# Mutating an antibody Fv against the thioesterase THEM4

The target is acyl-coenzyme A thioesterase THEM4 from the bacterial candidate phyla, possibly a single domain of the protein. Its binding site spans strands, loops and a helical stretch.

Target sequence: MCFCCGPRNPVGLKLTFETLPDGRMRTYWTPRPEHQGFKEIVHGGLVATLMDEVMIRLLHALGIRAVTAELSTRFLRPLRTGKRYRFESRLLEDKGRVVTAEAEGFDEESGERVARGSAKCVRVRGPSAS

The binder is an antibody Fv with heavy-chain (HC) and light-chain (LC) variable domains.

Starting design: VH: DVKLVESGGGLVKLGGSLKLSCAASGFTLNKYFMSWVRQTPEKRLELVAVIYDRDDRTYYPDTVKGRFTISRDNAQNTLYLQMSSLKSEDTALYYCARIDTRLGGAFDYWGQGTTLTVSS VL: DVVMTQTPLSLPVSLGDQASISCRSSQSFLASYGNGFLHWYLQKPGQSPKLLIYKASNRFSGVPDRFSGSGSGTDFTLKISRVEAEDLGVYFCSQSLFKSPTFGGGTKLEIK

Backbone model:
Amino acid sequence: MCFCCGPRNPVGLKLTFETLPDGRMRTYWTPRPEHQGFKEIVHGGLVATLMDEVMIRLLHALGIRAVTAELSTRFLRPLRTGKRYRFESRLLEDKGRVVTAEAEGFDEESGERVARGSAKCVRVRGPSAS
Amino acid sequence: DVKLVESGGGLVKLGGSLKLSCAASGFTLNKYFMSWVRQTPEKRLELVAVIYDRDDRTYYPDTVKGRFTISRDNAQNTLYLQMSSLKSEDTALYYCARIDTRLGGAFDYWGQGTTLTVSS
Amino acid sequence: DVVMTQTPLSLPVSLGDQASISCRSSQSFLASYGNGFLHWYLQKPGQSPKLLIYKASNRFSGVPDRFSGSGSGTDFTLKISRVEAEDLGVYFCSQSLFKSPTFGGGTKLEIK
Repeated sequence: MCFCCGPRNPVGLKLTFETLPDGRMRTYWTPRPEHQGFKEIVHGGLVATLMDEVMIRLLHALGIRAVTAELSTRFLRPLRTGKRYRFESRLLEDKGRVVTAEAEGFDEESGERVARGSAKCVRVRGPSAS
Repeated sequence: DVKLVESGGGLVKLGGSLKLSCAASGFTLNKYFMSWVRQTPEKRLELVAVIYDRDDRTYYPDTVKGRFTISRDNAQNTLYLQMSSLKSEDTALYYCARIDTRLGGAFDYWGQGTTLTVSS
Repeated sequence: DVVMTQTPLSLPVSLGDQASISCRSSQSFLASYGNGFLHWYLQKPGQSPKLLIYKASNRFSGVPDRFSGSGSGTDFTLKISRVEAEDLGVYFCSQSLFKSPTFGGGTKLEIK
């Protein structure tokens, strides 16, 4: 029932993720009308959610169990409901307890960058990292 | 049937240039990450170049960056590797290989390779 | 770069034996979504490499069920339950998650 990727969450985004050979993580998103925050414009908080998720999913794929401590998102262009967007992330730095990543969002059709951001994440010490 | 056929290998002098080709059939080339992988005389496998699916972003390891260029012609469904400033360390069997991101980035199909020999 | 270390370098076997090949990564792989980024290839004599196992344990199309892969973290294993003559060649592991995919040095499977 995960909001971002859970296939059975009725209000979920249903995101799927793929790793790229250069060490990036990628997901695609076509916002629905219910994702707007202002007439036909995607809610900025949901854009930030996409940015955070694509970065955290990368860290998990690399074997880094971490939670986001700080998320920075710069909105470069409004995202529109009904359009397809591509989000990509990469690892910036792994200092042990603190790991940083960055992400970018693109309009898939035009190729224009619509958002950029970064996250400061903290490794979680748990009994299982899998 | 996925098929990859490399050509263009040969003997080249130090500092010389050579362009390799890879004819692809059974799939649309620009829908996959494509790569060149070489096998050295010591039999080690090394990635040489990657070109992205759907766009023309590329990746090169430091050993060849600035000297090698991967490209493709989508109309002819053909992948290329332009090599320049060749060194003796570049002597190898060069494979064209497809990358499938749904298989976790595995190299799922390889050609039979074409040999480059760099002579002094 | 991530170093992939294979052992043994050479593995002589009799037909019908079980064979086991190890691959160790210099960095840990945790596949939090059920995916490993560790793959196995077979290069038969005079041929190009062919994909056998992807994501640590999944057999590629056409690969017999006598091949199986396992492992996690830094340690991965390829097993052949009953070696056949057609299994001769060099086995390579590779990783595809970290910047620039890298390959192990190979393990030669040969018949005694």

Residues are numbered sequentially along each chain, not by an antibody convention. Binder residues carry HC or LC, and unprefixed residues belong to the target. Every structure and binding outcome here comes from computation rather than experiment. Each mutant is built on the running best and compared with it.

## 1. HC R57S

The HC R57S mutant is predicted to bind the target worse. In CDR-H2, HC R57 forms a salt bridge with E88 while lying near the like charges of R24 and R86. Serine makes no lasting contact, so losing the bridge apparently costs more than relieving the repulsion gains. The starting design remains the running best.

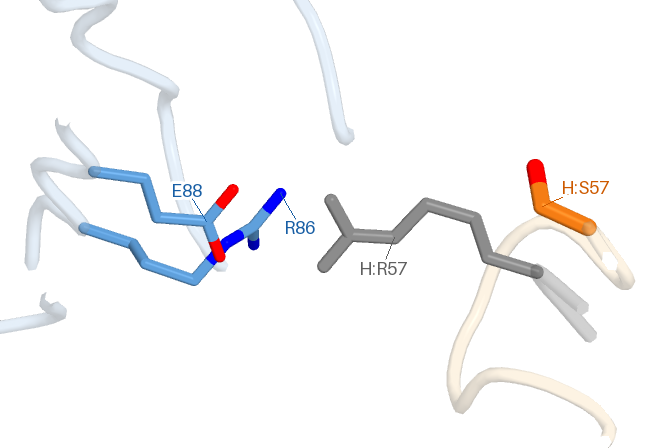
HC R57S with target R86 and E88, showing the old side chain in gray, the new one in orange and target residues in blue. Throughout, dashed lines are the polar contacts of just the one model drawn; a bond that most other predictions lack is treated as absent in the text.

## 2. HC D53G

With HC D53G in place, predicted binding is far weaker than for the running best. The CDR-H2 aspartate forms a salt bridge with R26. Glycine removes the charge and can loosen a loop, and either effect could matter, since the mutant cannot be placed reliably on the target. The aspartate stays.

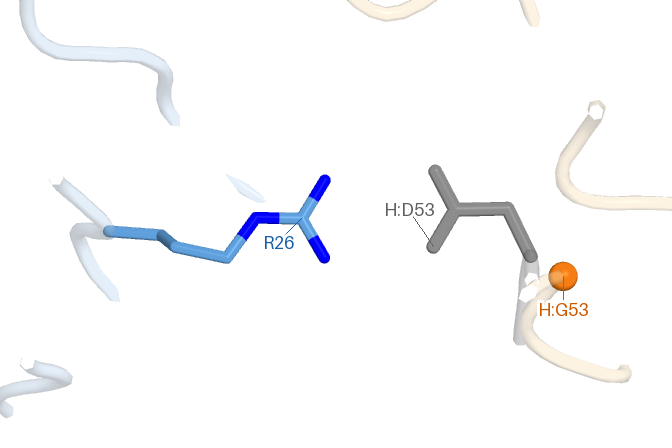
HC D53G laid onto the earlier design's pose, with target R26.

## 3. HC R57S + LC S96D

In silico, HC R57S + LC S96D looks like a downgrade. The first mutation again removes the partner of E88. The second puts a charge in CDR-L3, where serine only grazes the nonpolar L20 and P21. The modelled binding position is uncertain, and because HC R57S is unfavorable by itself, the aspartate's contribution is unclear. Neither is kept.

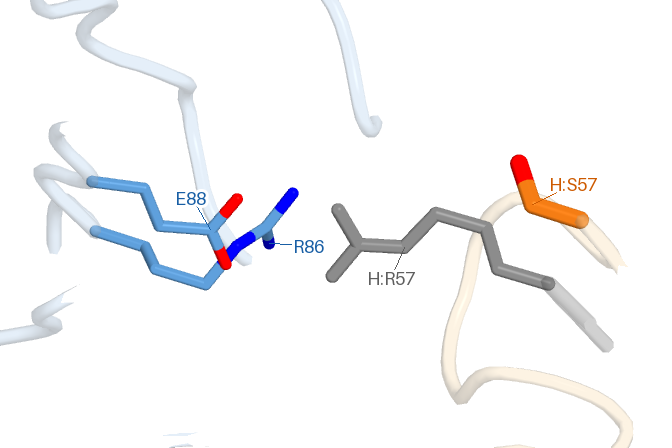
HC R57S in the double mutant, with target R86 and E88.

## 4. HC T101H

The predicted affinity of the HC T101H mutant comes out about even with the running best. In CDR-H3, threonine hydrogen-bonds to E18. Histidine preserves that bond and also packs against E18, L20 and P21. The position seems to have room for a ring, but the added contact brings no clear benefit, and threonine stays.

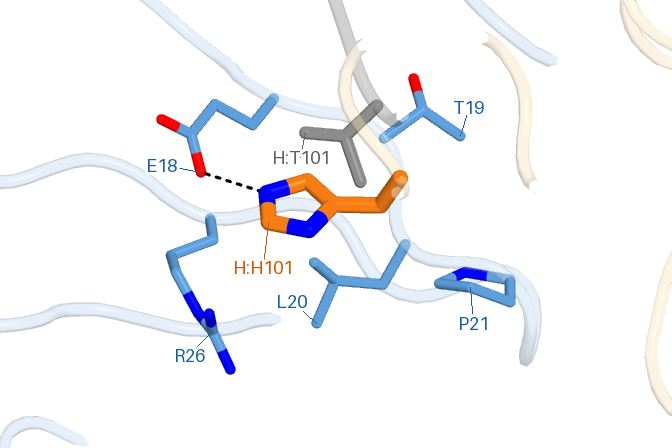
HC T101H with target E18, T19, L20, P21 and R26.

## 5. HC D53P + LC S100V

HC D53P + LC S100V makes the Fv bind far worse in the model. Proline cannot form the salt bridge with R26 and constrains the CDR-H2 backbone, while valine replaces a CDR-L3 serine that just brushes P21. No dependable binding geometry emerges. The glycine mutant makes loss of HC D53 a plausible cause, although these two mutations are not separated. Both are discarded.

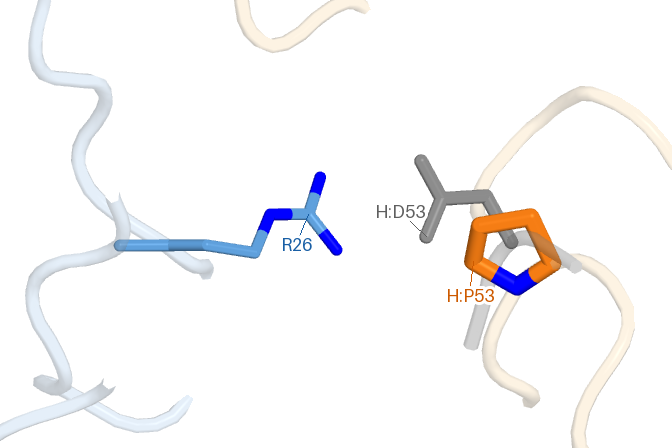
HC D53P laid onto the earlier design's pose, with target R26.

## 6. LC L97F

LC L97F is expected to raise affinity for the target. The CDR-L3 leucine rests against A61, whereas phenylalanine reaches both A61 and L62. Its broader ring probably covers more of this nonpolar helical surface, shielding it from water. This mutant becomes the running best.

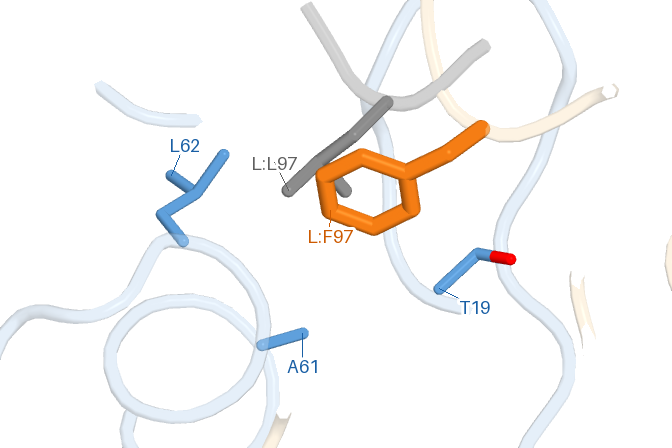
LC L97F with target T19, A61 and L62.

## 7. HC R54L

The HC R54L mutant is predicted to bind worse. In the running best, this CDR-H2 arginine forms a salt bridge with E108 and packs against R86, despite the nearby positive charges of R26 and R86. Leucine retains only the packing, which suggests that the bridge is worth its repulsive surroundings. Arginine stays.

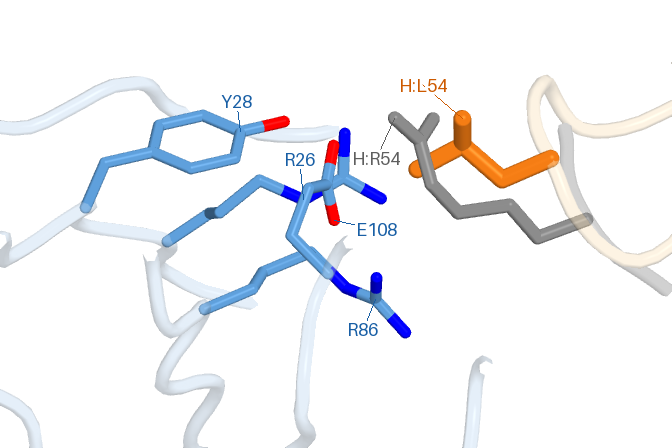
HC R54L with target R26, Y28, R86 and E108.

## 8. HC R54N

With HC R54N in place, computed binding is far weaker than for the running best. Asparagine is short and neutral, so it cannot form the E108 salt bridge and offers less nonpolar surface to R86 than leucine does. That may explain the larger penalty, but the predicted pose is too uncertain to show which contacts survive. The mutation is dropped.

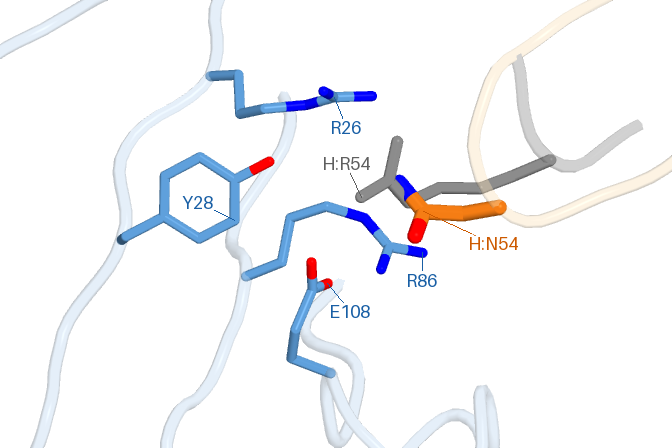
HC R54N with target R26, Y28, R86 and E108.

## 9. LC F37S

In silico, LC F37S looks like an upgrade. The CDR-L1 phenylalanine packs against T19, and serine replaces that packing with a hydrogen bond, which suits a threonine partner.

The effect also spreads. LC F97 gains packing against G23 and L58 and a backbone-to-backbone hydrogen bond with G23, while HC T101 loses packing against E18. Removing the bulky ring may let CDR-L3 settle closer, so the gain need not come from the serine's bond alone. LC F37S joins LC L97F in the running best.

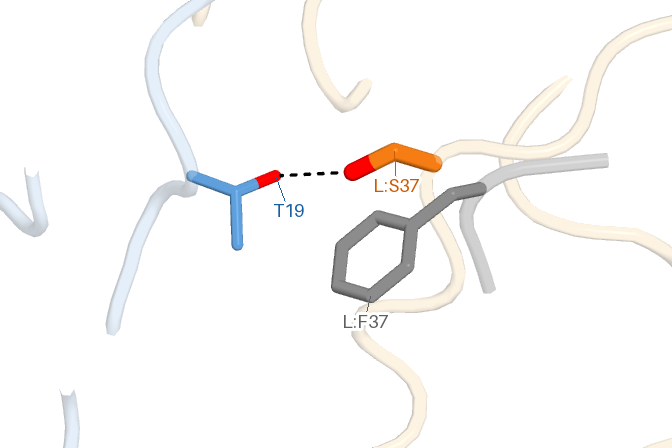
LC F37S with target T19.

## 10. HC R54D

The modelled affinity of the HC R54D mutant comes out far behind the running best. By now the arginine also hydrogen-bonds to Y28. Aspartate forms a salt bridge with R86, and HC T101 regains packing against E18. However, the contacts with E108 and Y28 and the packing on R86 disappear, and the new negative charge lies near E88.

On a surface of mixed charge, reversing a charge can simply exchange one repulsion for another. Arginine's reach to E108, which all three replacements lack, seems more valuable, and it is retained.

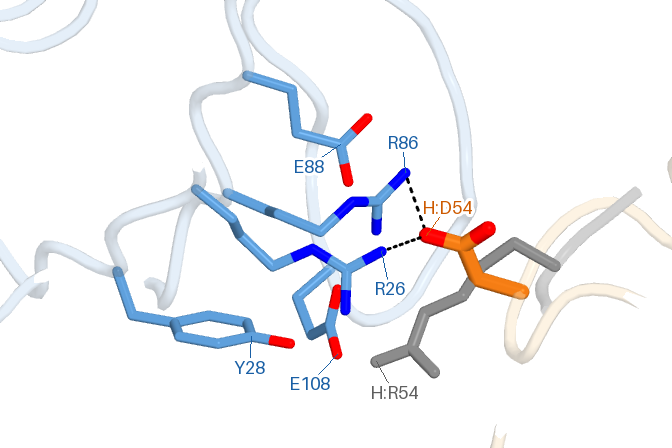
HC R54D with target R26, Y28, R86, E88 and E108.

## 11. LC L30D

LC L30D makes no appreciable difference to predicted binding. The CDR-L1 leucine packs against H60 in the running best, while aspartate finds no persistent partner. The leucine's contact therefore appears to contribute little. The running best is unchanged.

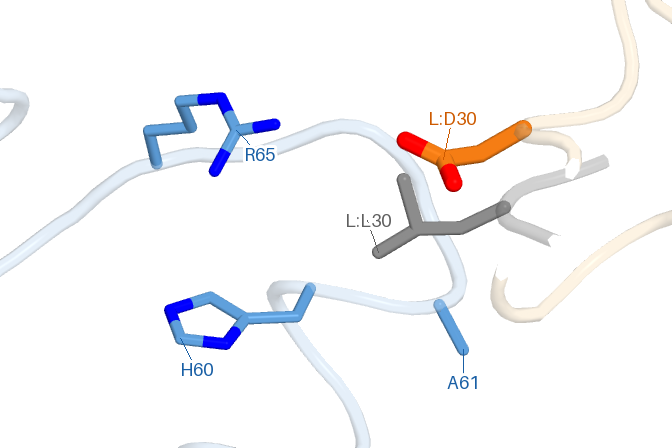
LC L30D with target H60, A61 and R65.

## 12. HC G105S + LC L30D

HC G105S + LC L30D is expected to raise affinity. In CDR-H3, glycine makes only glancing contact with T19, whereas serine hydrogen-bonds to the T19 backbone and packs against P21. LC D30 this time packs against H60, as leucine did, and also A61. HC T101 recovers its packing against E18.

Since LC L30D alone is neutral, the serine is the likelier source of the gain, its small hydroxyl group reaching an available backbone partner. It is not tested alone, so the mutations may cooperate. Both enter the running best.

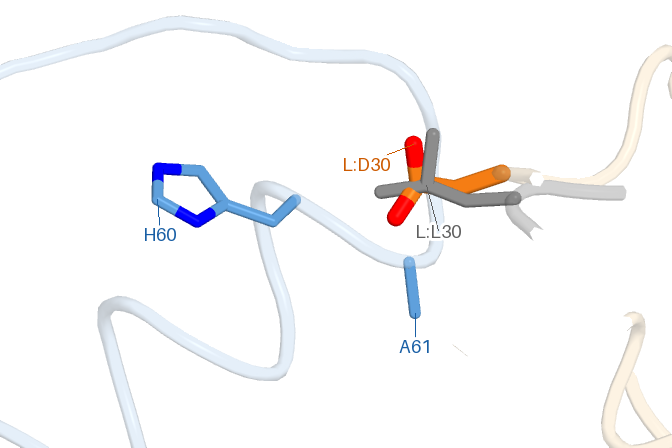
LC L30D in the double mutant, with target H60 and A61.

## 13. LC S96Y

The LC S96Y mutant is predicted to bind far worse. The CDR-L3 serine scarcely meets L20 and P21. Tyrosine packs against P21, and LC K99 gains a backbone-to-backbone hydrogen bond with that proline.

In exchange, HC I99 loses its packing on P21, LC D30 loses its packing on H60, and the backbone bond between LC F97 and G23 breaks. The large ring probably displaces well-fitted neighbors, so a lightly contacting residue need not mark free space. Serine stays.

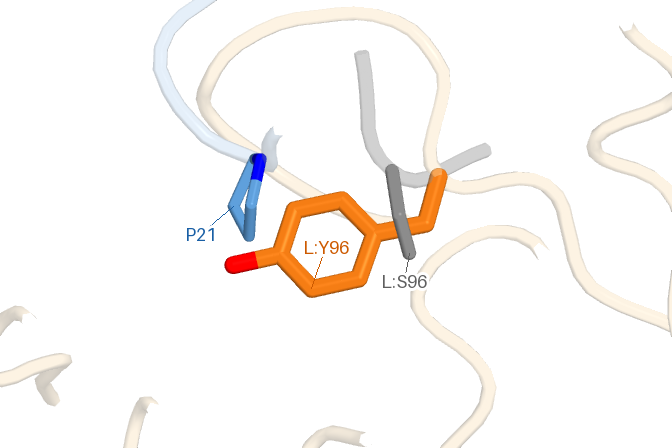
LC S96Y with target P21.

## 14. HC I99W

With HC I99W in place, predicted binding is weaker than for the running best. Isoleucine and tryptophan both pack against P21 from CDR-H3, but with tryptophan, LC P101 loses contact with P21 and LC D30 with H60. Crowding around the proline is again a reasonable explanation, and isoleucine is kept.

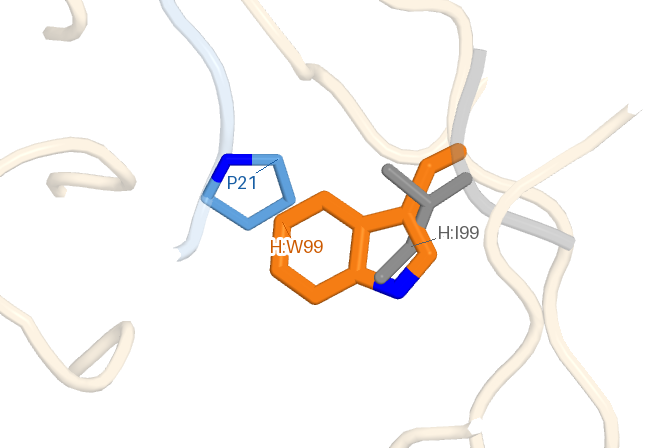
HC I99W with target P21.

## 15. HC T101S

In silico, HC T101S looks about as good as the running best. Serine keeps the hydrogen bond and packing with E18 but, lacking threonine's methyl group, loses contact with L20. Together with the histidine mutant, this suggests that size matters little here while the E18 bond persists. Threonine stays.

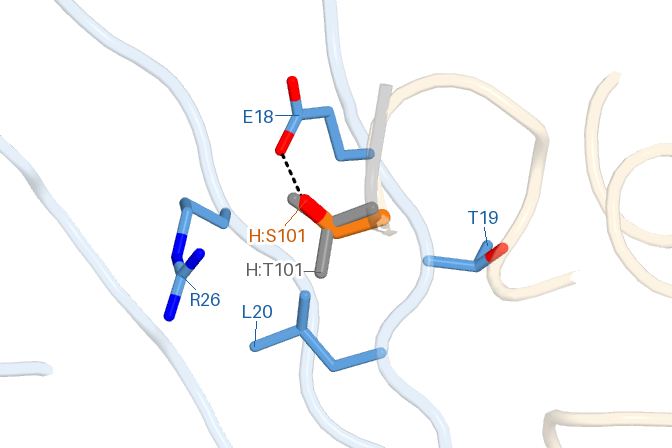
HC T101S with target E18, T19, L20 and R26.

## The final design

The overall best carries HC G105S + LC L30D + LC F37S + LC L97F. It is predicted to bind far better than the starting design, and its interface is modelled with confidence.

Final sequence: VH: DVKLVESGGGLVKLGGSLKLSCAASGFTLNKYFMSWVRQTPEKRLELVAVIYDRDDRTYYPDTVKGRFTISRDNAQNTLYLQMSSLKSEDTALYYCARIDTRLGSAFDYWGQGTTLTVSS VL: DVVMTQTPLSLPVSLGDQASISCRSSQSFDASYGNGSLHWYLQKPGQSPKLLIYKASNRFSGVPDRFSGSGSGTDFTLKISRVEAEDLGVYFCSQSFFKSPTFGGGTKLEIK

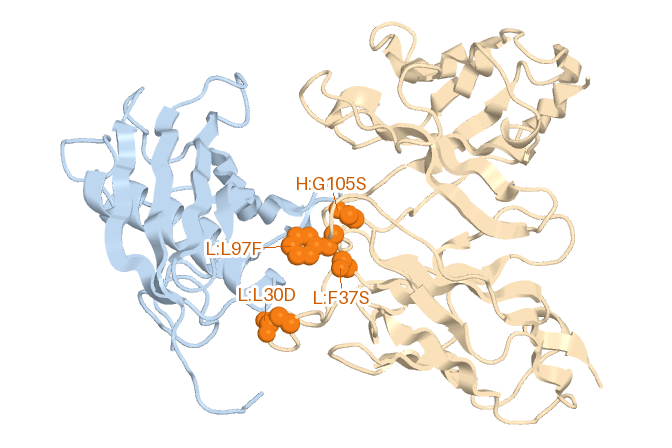
The final complex, with the target in pale blue, the binder in pale orange and side chains that differ from the start as orange spheres.

## What this target wants from a binder

At the charged patch, the predictions favor aspartate at HC 53 for R26 and arginine at HC 54 for E108, Y28 and R86. Arginine also beats serine at HC 57 in the starting design, although its E88 bridge is absent from the final model.

Along the stretch from E18 to G23, they favor small polar side chains: serine at LC 37 and probably at HC 105, both near T19. HC 101 accepts threonine, serine or histidine, each bonding to E18. HC F33, HC I99 and LC P101 pack around P21, and HC Y52 bonds to D22.

At the helix, they favor phenylalanine at LC 97, covering L58, A61 and L62. LC F98 and LC Y33 add contacts but are never varied, and LC 30 tolerates leucine or aspartate.

The predictions disfavor removing or reversing the tested CDR-H2 charges, and crowding P21 with large rings at LC 96 or HC 99. An added contact appears useful only when the surrounding interface can accommodate it.